# Side-chain replacements in a minibinder against a wheat glutathione S-transferase

The starting design was a 90-residue helical minibinder set against the C-terminal domain of a glutathione S-transferase from Triticum aestivum. All structures and binding effects described here were predicted by computation, not measured.

Target sequence: DIKTKGLDLQIANIVCSSIQPLQGYGVIGLHEGRLSPDESLEVVQRYIDKGFRAIEKLLDGCDSKYCVGDEVHLGDVCLAPQIHAAINRFQIDMTKYPILSRLHDAYMKIPAFQAALPQNQPDAPS

Starting design: MSDYVERIIDNLVKKLKEVNPDKSDDELRELITKIFSRPAKYPDESSKLIKELIYDLRSELFWIIVLFKPIKGDDEAMKEGLMQMLQMFQ

Structure prediction before any mutation:
């Protein structure tokens, strides 16, 4: 329905417009010498935290299997790689985000999501 | 732009074309290329930090595009959503 579709798009927007681009600014700042590695990590962590907290609020009270229901939608497709990067690249403590932590666990049970992991893609370097 | 980045773009465009065959190759390539322009503009692409940024971006884009087909292969609204979402990466 329209309300569910609106929420789905809001989640996708937060990931693609608010979290992912701002991660790059932290890394660029490090490369330009303005930030140390620890400062760059902290910047990226703060942007991820802000976005994840916004998503947690949007999903407050949600007990569905996935972000907007019991079927995977665009929001889930965007969330899965962002959560994976948060955990594996940016040292985010997911216990702070109980809904997203639950979603991550659900995503990792889906064979298609496992097959999409970065290390399983054809140009994976190591 | 290095050969490494060009190969990533080529592979992403190929995957994106499989999901959205009605869009022209030029449109799809322009979209993906713009996403990678920011890292390629700044420093020596052989830098470890820039390579990690490129790999991150490559990984997230592959995940999004690869997952789209098994979930919503023929939904036109979802195809447009995917294109709009990729525009937001720019």
């Amino acid at each position: 329905d329209i309300k569910t579709k609106g929420l789905d798009l809001q989640i996708a927007n937060i990931v693609c417009s608010s979290i992912q681009p701002l991660q790059g600014y932290g890394v660029i700042g490090l490369h330009e010498g303005r930030l140390s590695p620890d400062e760059s990590l902290e910047v990226v962590q703060r942007y991820i935290d802000k976005g994840f907290r916004a998503i947690e609020k949007l999903l407050d009270g949600c007990d569905s299997k996935y972000c907007v229901g019991d079927e995977v939608h665009l929001g889930d497709v965007c969330l899965a790689p962002q959560i994976h990067a948060a955990i594996n690249r940016f040292q985010i403590d997911m216990t702070k985000y109980p809904i997203l932590s639950r979603l991550h666990d659900a995503y990792m049970k889906i064979p298609a999501f496992q097959a999409a992991l970065p290390q399983n893609q054809p140009d994976a370097p190591s | 732009m290095s050969d490494y980045v060009e190969r990533i773009i080529d592979n992403l465009v190929k995957k994106l074309k499989e999901v959205n065959p009605d869009k022209s190759d030029d449109e799809l390539r322009e979209l993906i290329t713009k996403i990678f322009s920011r890292p390629a503009k700044y420093p020596d692409e052989s830098s470890k930090l820039i390579k990690e940024l490129i790999y991150d971006l490559r990984s997230e884009l592959f995940w999004i595009i690869v997952l789209f087909k098994p979930i919503k292969g023929d939904d036109e609204a979802m195809k447009e959503g995917l294109m709009q979402m990729l525009q937001m990466f720019q």

Binder helix 3 supplied most of the interface. Its W63 lay among target A80, P81, H84 and A116, while D56 formed a salt bridge with target R89. Helix 2 met target Y25 and I28, and helix 4 covered target C16 and L74.

Each mutant was compared with the reference, the best design up to that point. Target residues are labelled as such; all others belong to the binder.

## P43S, L49F and F89K

The mutant carrying P43S, L49F and F89K ranked lower than the starting design. L49 had touched target L30, F89 had covered target C16 and Q20, and P43 had no stable contact. The mutant could not be placed reliably, leaving the cause unresolved.

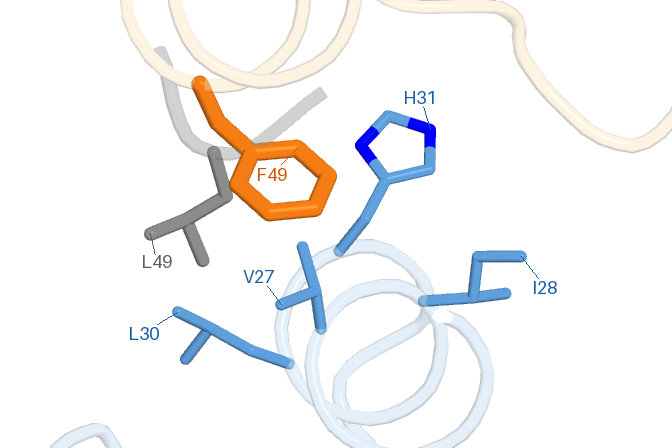
L49F near target V27, I28, L30 and H31, with the old side chain gray, the new one orange and target residues blue. Only one of the repeated predictions is pictured each time, with dashes for its possible hydrogen bonds; the description keeps to bonds found in a majority of the models.

## R38A, D44W and G81S

Predicted binding was reduced by R38A, D44W and G81S. R38 had rested against target Y25 and I28, G81 had grazed target L74, and D44 had no regular partner. Losing the long arginine may have mattered, but no dependable pose emerged to support this.

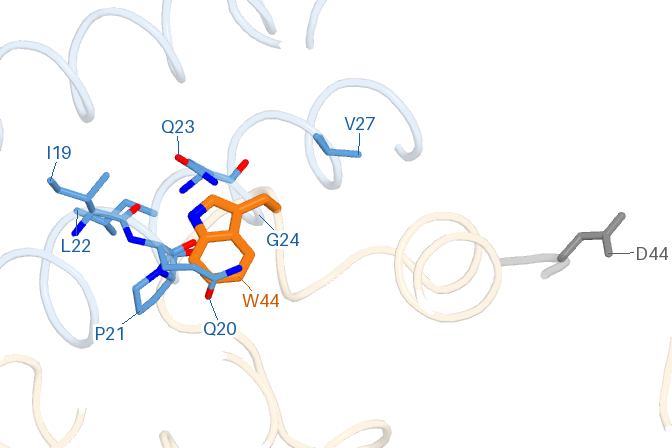
D44W, laid onto the earlier design's pose, near target Q20, P21, Q23 and G24.

## P43F and W63M

With P43F and W63M, predicted binding improved, and this mutant became the reference. M63 kept the tryptophan's contacts with target P81, H84, A116 and P118, gave up target A80, M108 and L117, and reached target F113. Flexible methionine may fit this largely nonpolar pocket more easily. Loop position 43 stayed off the interface, although an indirect contribution remained possible.

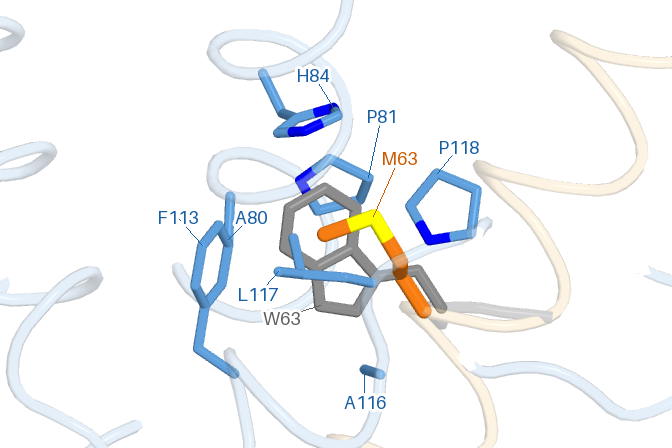
W63M among target P81, H84, F113, A116 and P118.

## S46N, V66A and P70E

The combination of S46N, V66A and P70E ranked far higher and was carried forward. P70 had only brushed target A112, whereas E70 lay against target V72, I110 and A112. A66 loosened the contact with target A116, and position 46 remained unengaged. Removing proline may have relaxed the end of helix 3 while glutamate added reach, though this replacement was not isolated.

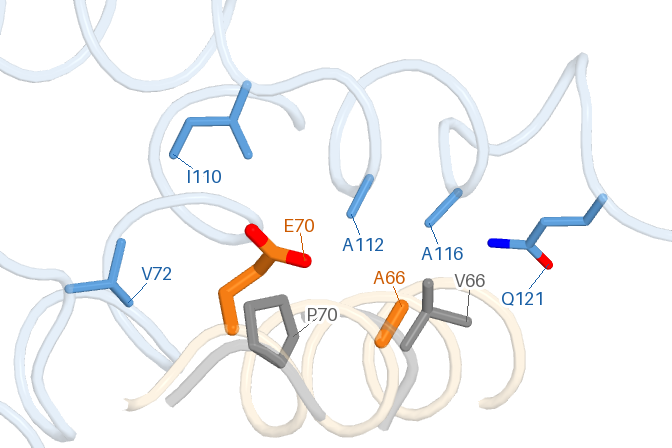
P70E and V66A beside target V72, I110, A112 and A116.

## F62P and F89L

F62P and F89L were expected to hurt binding severely. Position 62 kept target Q121 but lost target A116 and P122, and L89 no longer held target C16 and Q20. Proline, lacking a backbone hydrogen-bond donor, may also have distorted helix 3.

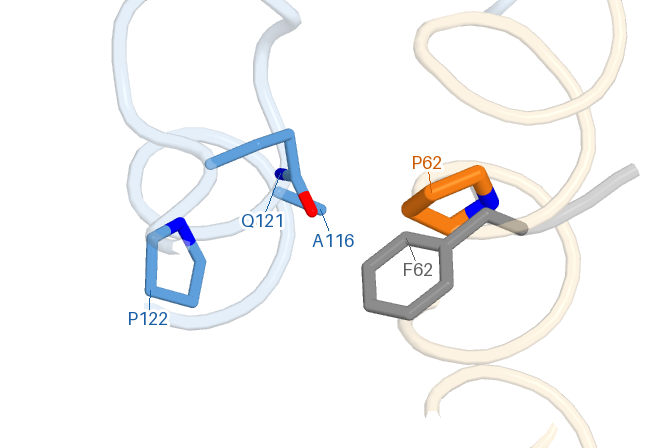
F62P near target A116, Q121 and P122.

## L49I, I64M and M88K

L49I, I64M and M88K together improved predicted binding and entered the reference. I49 retained target L30 and H31, while M64 added target C78 to its contact with target V77. M88 had met target A12, N13 and S17; K88 hydrogen-bonded to target N13 and lay along target C16 and S17. Lysine's long stem and polar tip plausibly suited this mixed surface, though any of the replacements could have contributed.

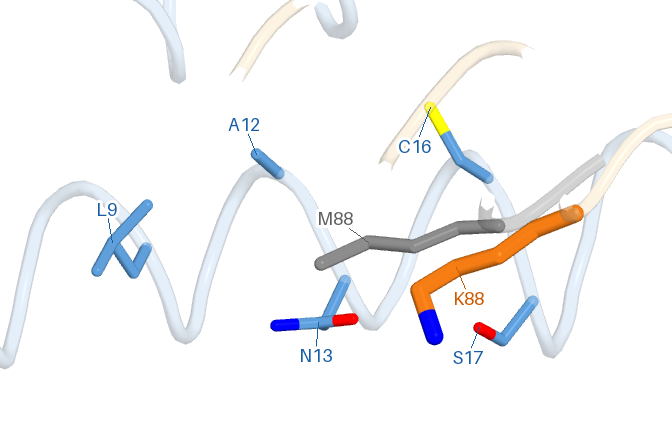
M88K beside target A12, N13, C16 and S17.

## K15Q, Y42L and M85F

The mutant with K15Q, Y42L and M85F ranked lower. L42 kept target I28 but lost the tyrosine's contact with target H31 and hydrogen bond to target E32. F85 traded target N13 and L74 for target V15, and position 15 stayed clear of the interface. The missing tyrosine was a plausible cause.

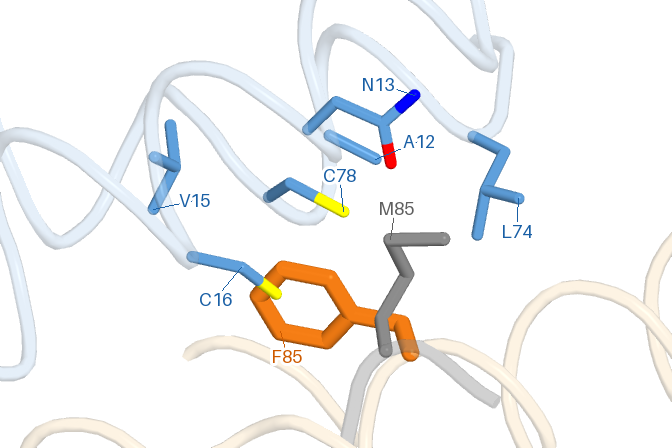
M85F among target A12, N13, V15, C16, L74 and C78.

## Y42L, L53E and I54V

Predicted binding was greatly reduced by Y42L, L53E and I54V. L42 again lacked the hydrogen bond to target E32, and position 54 had no lasting contact. E53 gained a salt bridge with target R89 but put a charge where leucine had met nonpolar target V27 and I28, probably a poor exchange.

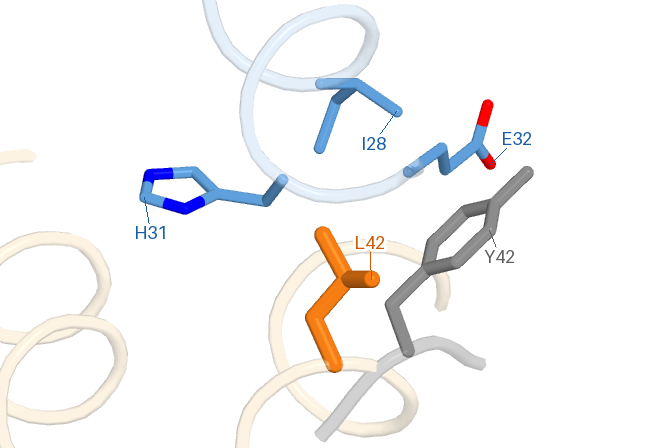
Y42L beside target I28, H31 and E32.

## Y42E, D56A and F89A

Combining Y42E, D56A and F89A gave a mutant that ranked far lower. E42 replaced the hydrogen bond to target E32 with a nearby like charge. A56 lost the salt bridge to target R89, and A89 scarcely reached target C16 and Q20. Each could have weakened a separate part of the interface.

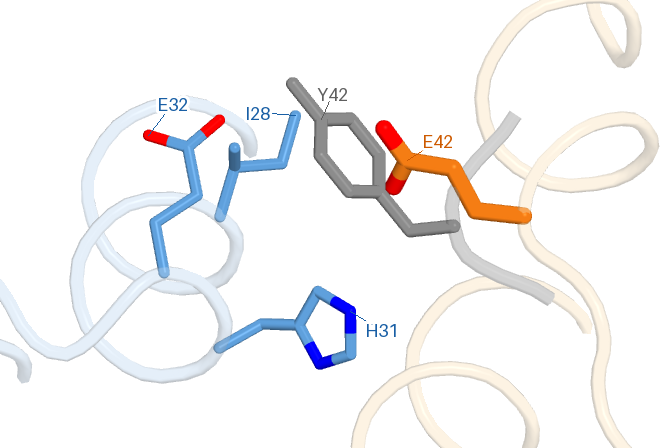
Y42E beside target I28, H31 and E32.

## Y55F, M64F and F68V

Y55F, M64F and F68V sharply reduced predicted binding. Without its hydroxyl, position 55 lost a hydrogen bond to the backbone of target P118. F64 added target C16 and P81, and V68 still touched target V77. The added contacts did not rescue the mutant, perhaps because the rigid ring crowded the site.

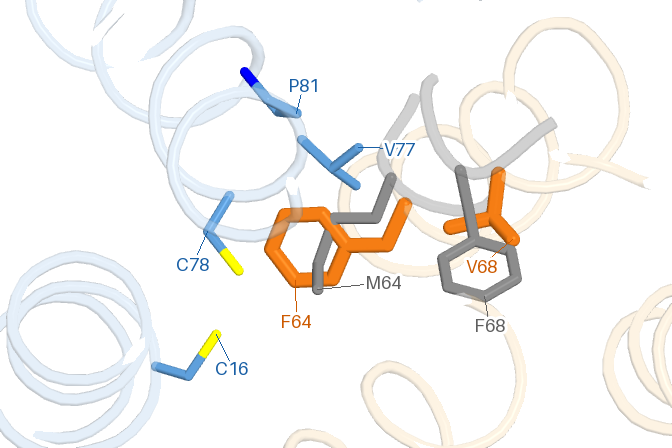
M64F and F68V near target C16, V77, C78 and P81.

## E60Q and M85F

Predicted binding was essentially unchanged by E60Q and M85F, so the reference stood. Position 60 switched its hydrogen bonding from target Q20 and Q23 to target Q82. F85 gained target L9 while leaving target L74 and C78. This tolerance suggested that M85F was not the main liability when it accompanied Y42L.

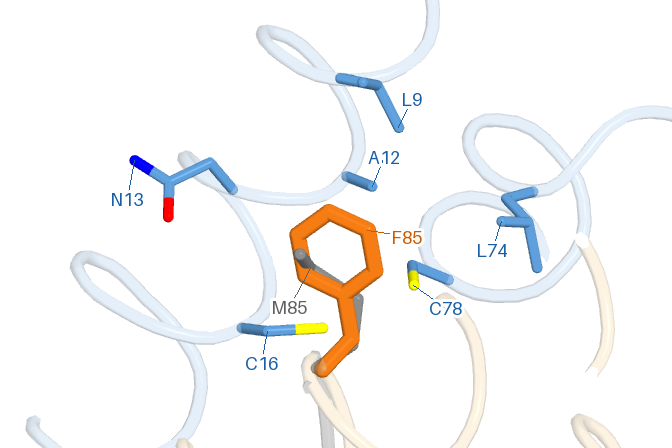
M85F among target L9, A12, N13, C16, L74 and C78.

## R58W, E60Q and A66M

The R58W, E60Q and A66M mutant ranked about level with the reference and was not kept. W58 exchanged hydrogen bonds to target Q121 and P122 for nonpolar contact with target P118, A124 and P125. Q60 bonded to target Q20, Q23 and Q82, and M66 settled against target A116. Gains and losses may have cancelled.

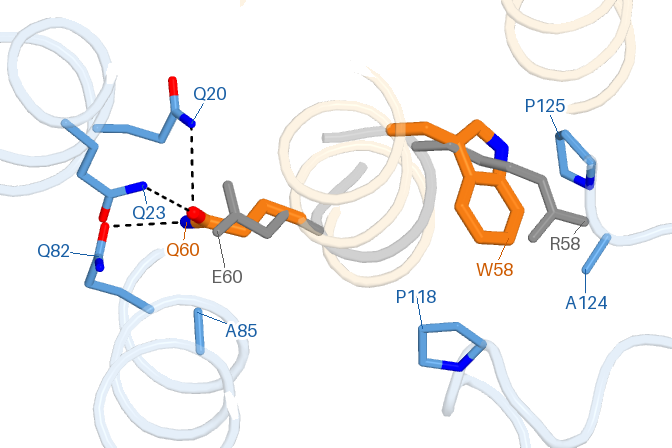
E60Q and R58W with target Q20, Q23, Q82, P118, A124 and P125.

## E60H, F62A and L67M

E60H, F62A and L67M left predicted binding about the same and were not adopted. H60 lost the hydrogen bonds to target Q20 and Q23, and A62 withdrew from target Q121. M67 kept leucine's partners and spread to target V72, D76, A80 and Y107, possibly compensating.

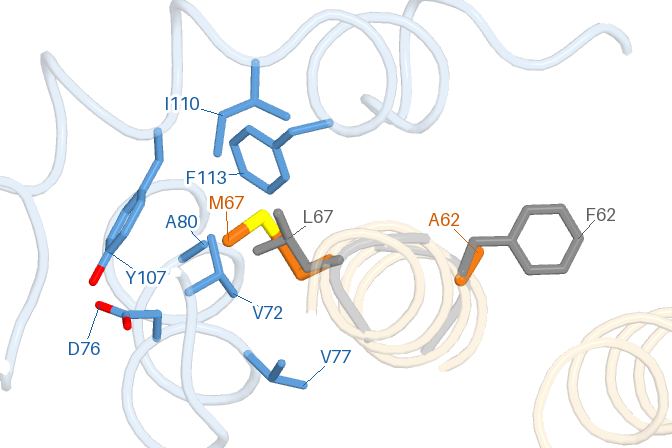
L67M and F62A with target V72, V77, Y107, I110 and F113.

## D56E, F68D and K72R

The mutant bearing D56E, F68D and K72R ranked far lower. In the reference, D56 and K72 formed salt bridges with target R89 and E71, respectively, and F68 covered target V77. Placing a charge beside that valine was a likely liability, but the mutant's position was too uncertain to assign contacts.

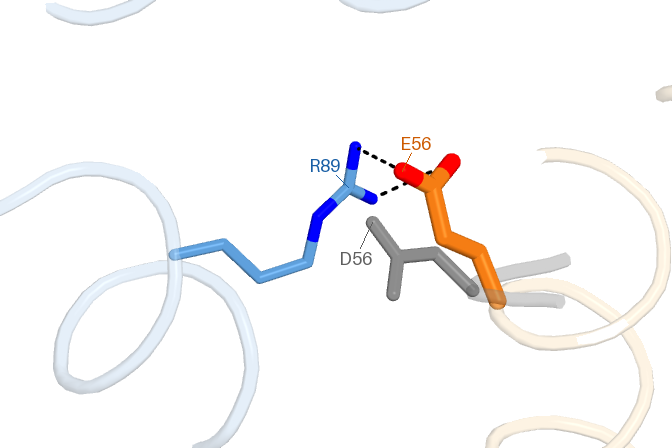
D56E near target R89.

## D56Y, F62L and L82E

D56Y, F62L and L82E were expected to hurt binding greatly. Y56 touched target R89 without the salt bridge, and E82 brought a charge against nonpolar target L74. These seemed likelier causes than L62, which preserved the contact with target Q121.

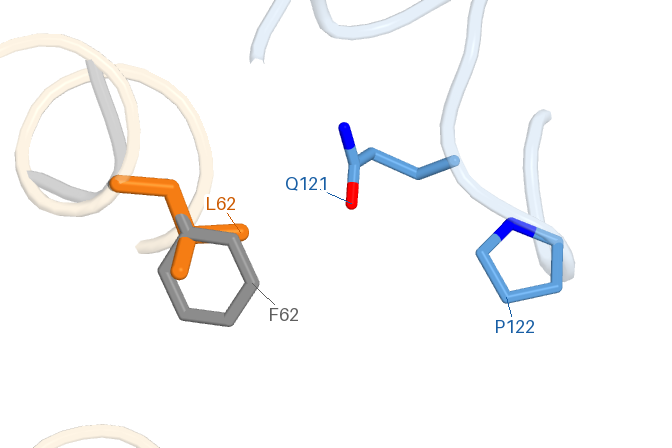
F62L beside target Q121 and P122.

## D56E, M64H and I71T

With D56E, M64H and I71T, predicted binding was reduced. E56 maintained the salt bridge to target R89. H64 exchanged target C78 for target P81, and T71 lost target V77 while keeping target V72 and H73. The more polar side chains at 64 and 71 may have matched this hydrophobic patch poorly.

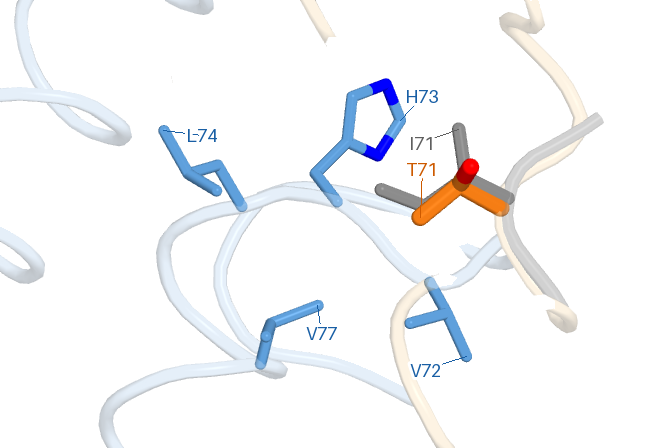
I71T near target V72, H73, L74 and V77.

## The design with P43F, S46N, L49I, W63M, I64M, V66A, P70E and M88K

The best design carried these eight replacements. It ranked far higher than the start, and its interface was predicted with confidence.

Final design: MSDYVERIIDNLVKKLKEVNPDKSDDELRELITKIFSRPAKYFDENSKIIKELIYDLRSELFMMIALFKEIKGDDEAMKEGLMQMLQKFQ

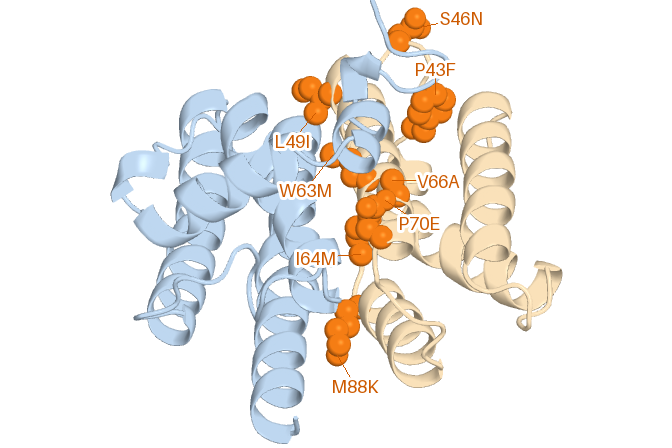
The final complex, with the target pale blue, the binder pale orange and side chains that differ from the start as orange spheres.

## What the predictions favored

Because replacements always came in groups, preferences at single positions remained inferences. At the core, the predictions favored nonpolar side chains at 63, 64, 67, 68 and 71, around target V77, P81 and F113. Flexible methionine appeared to suit 63 and 64, and the largest gain included glutamate in place of proline at 70.

Around this core, they favored tyrosines at 42 and 55 for hydrogen bonds to target E32 and the backbone of target P118, aspartate at 56 opposite target R89, lysine at 88 beside target N13, and phenylalanine at 89 over target C16 and Q20. Positions 58, 60, 66, 67 and 85 accepted alternatives, and 62 accepted alanine.

The predictions argued against proline within helix 3, acidic residues at the nonpolar positions 53, 68 and 82 or next to target E32, rings at 64, and giving up Y42 or F89. Extra contacts alone did not ensure a higher rank.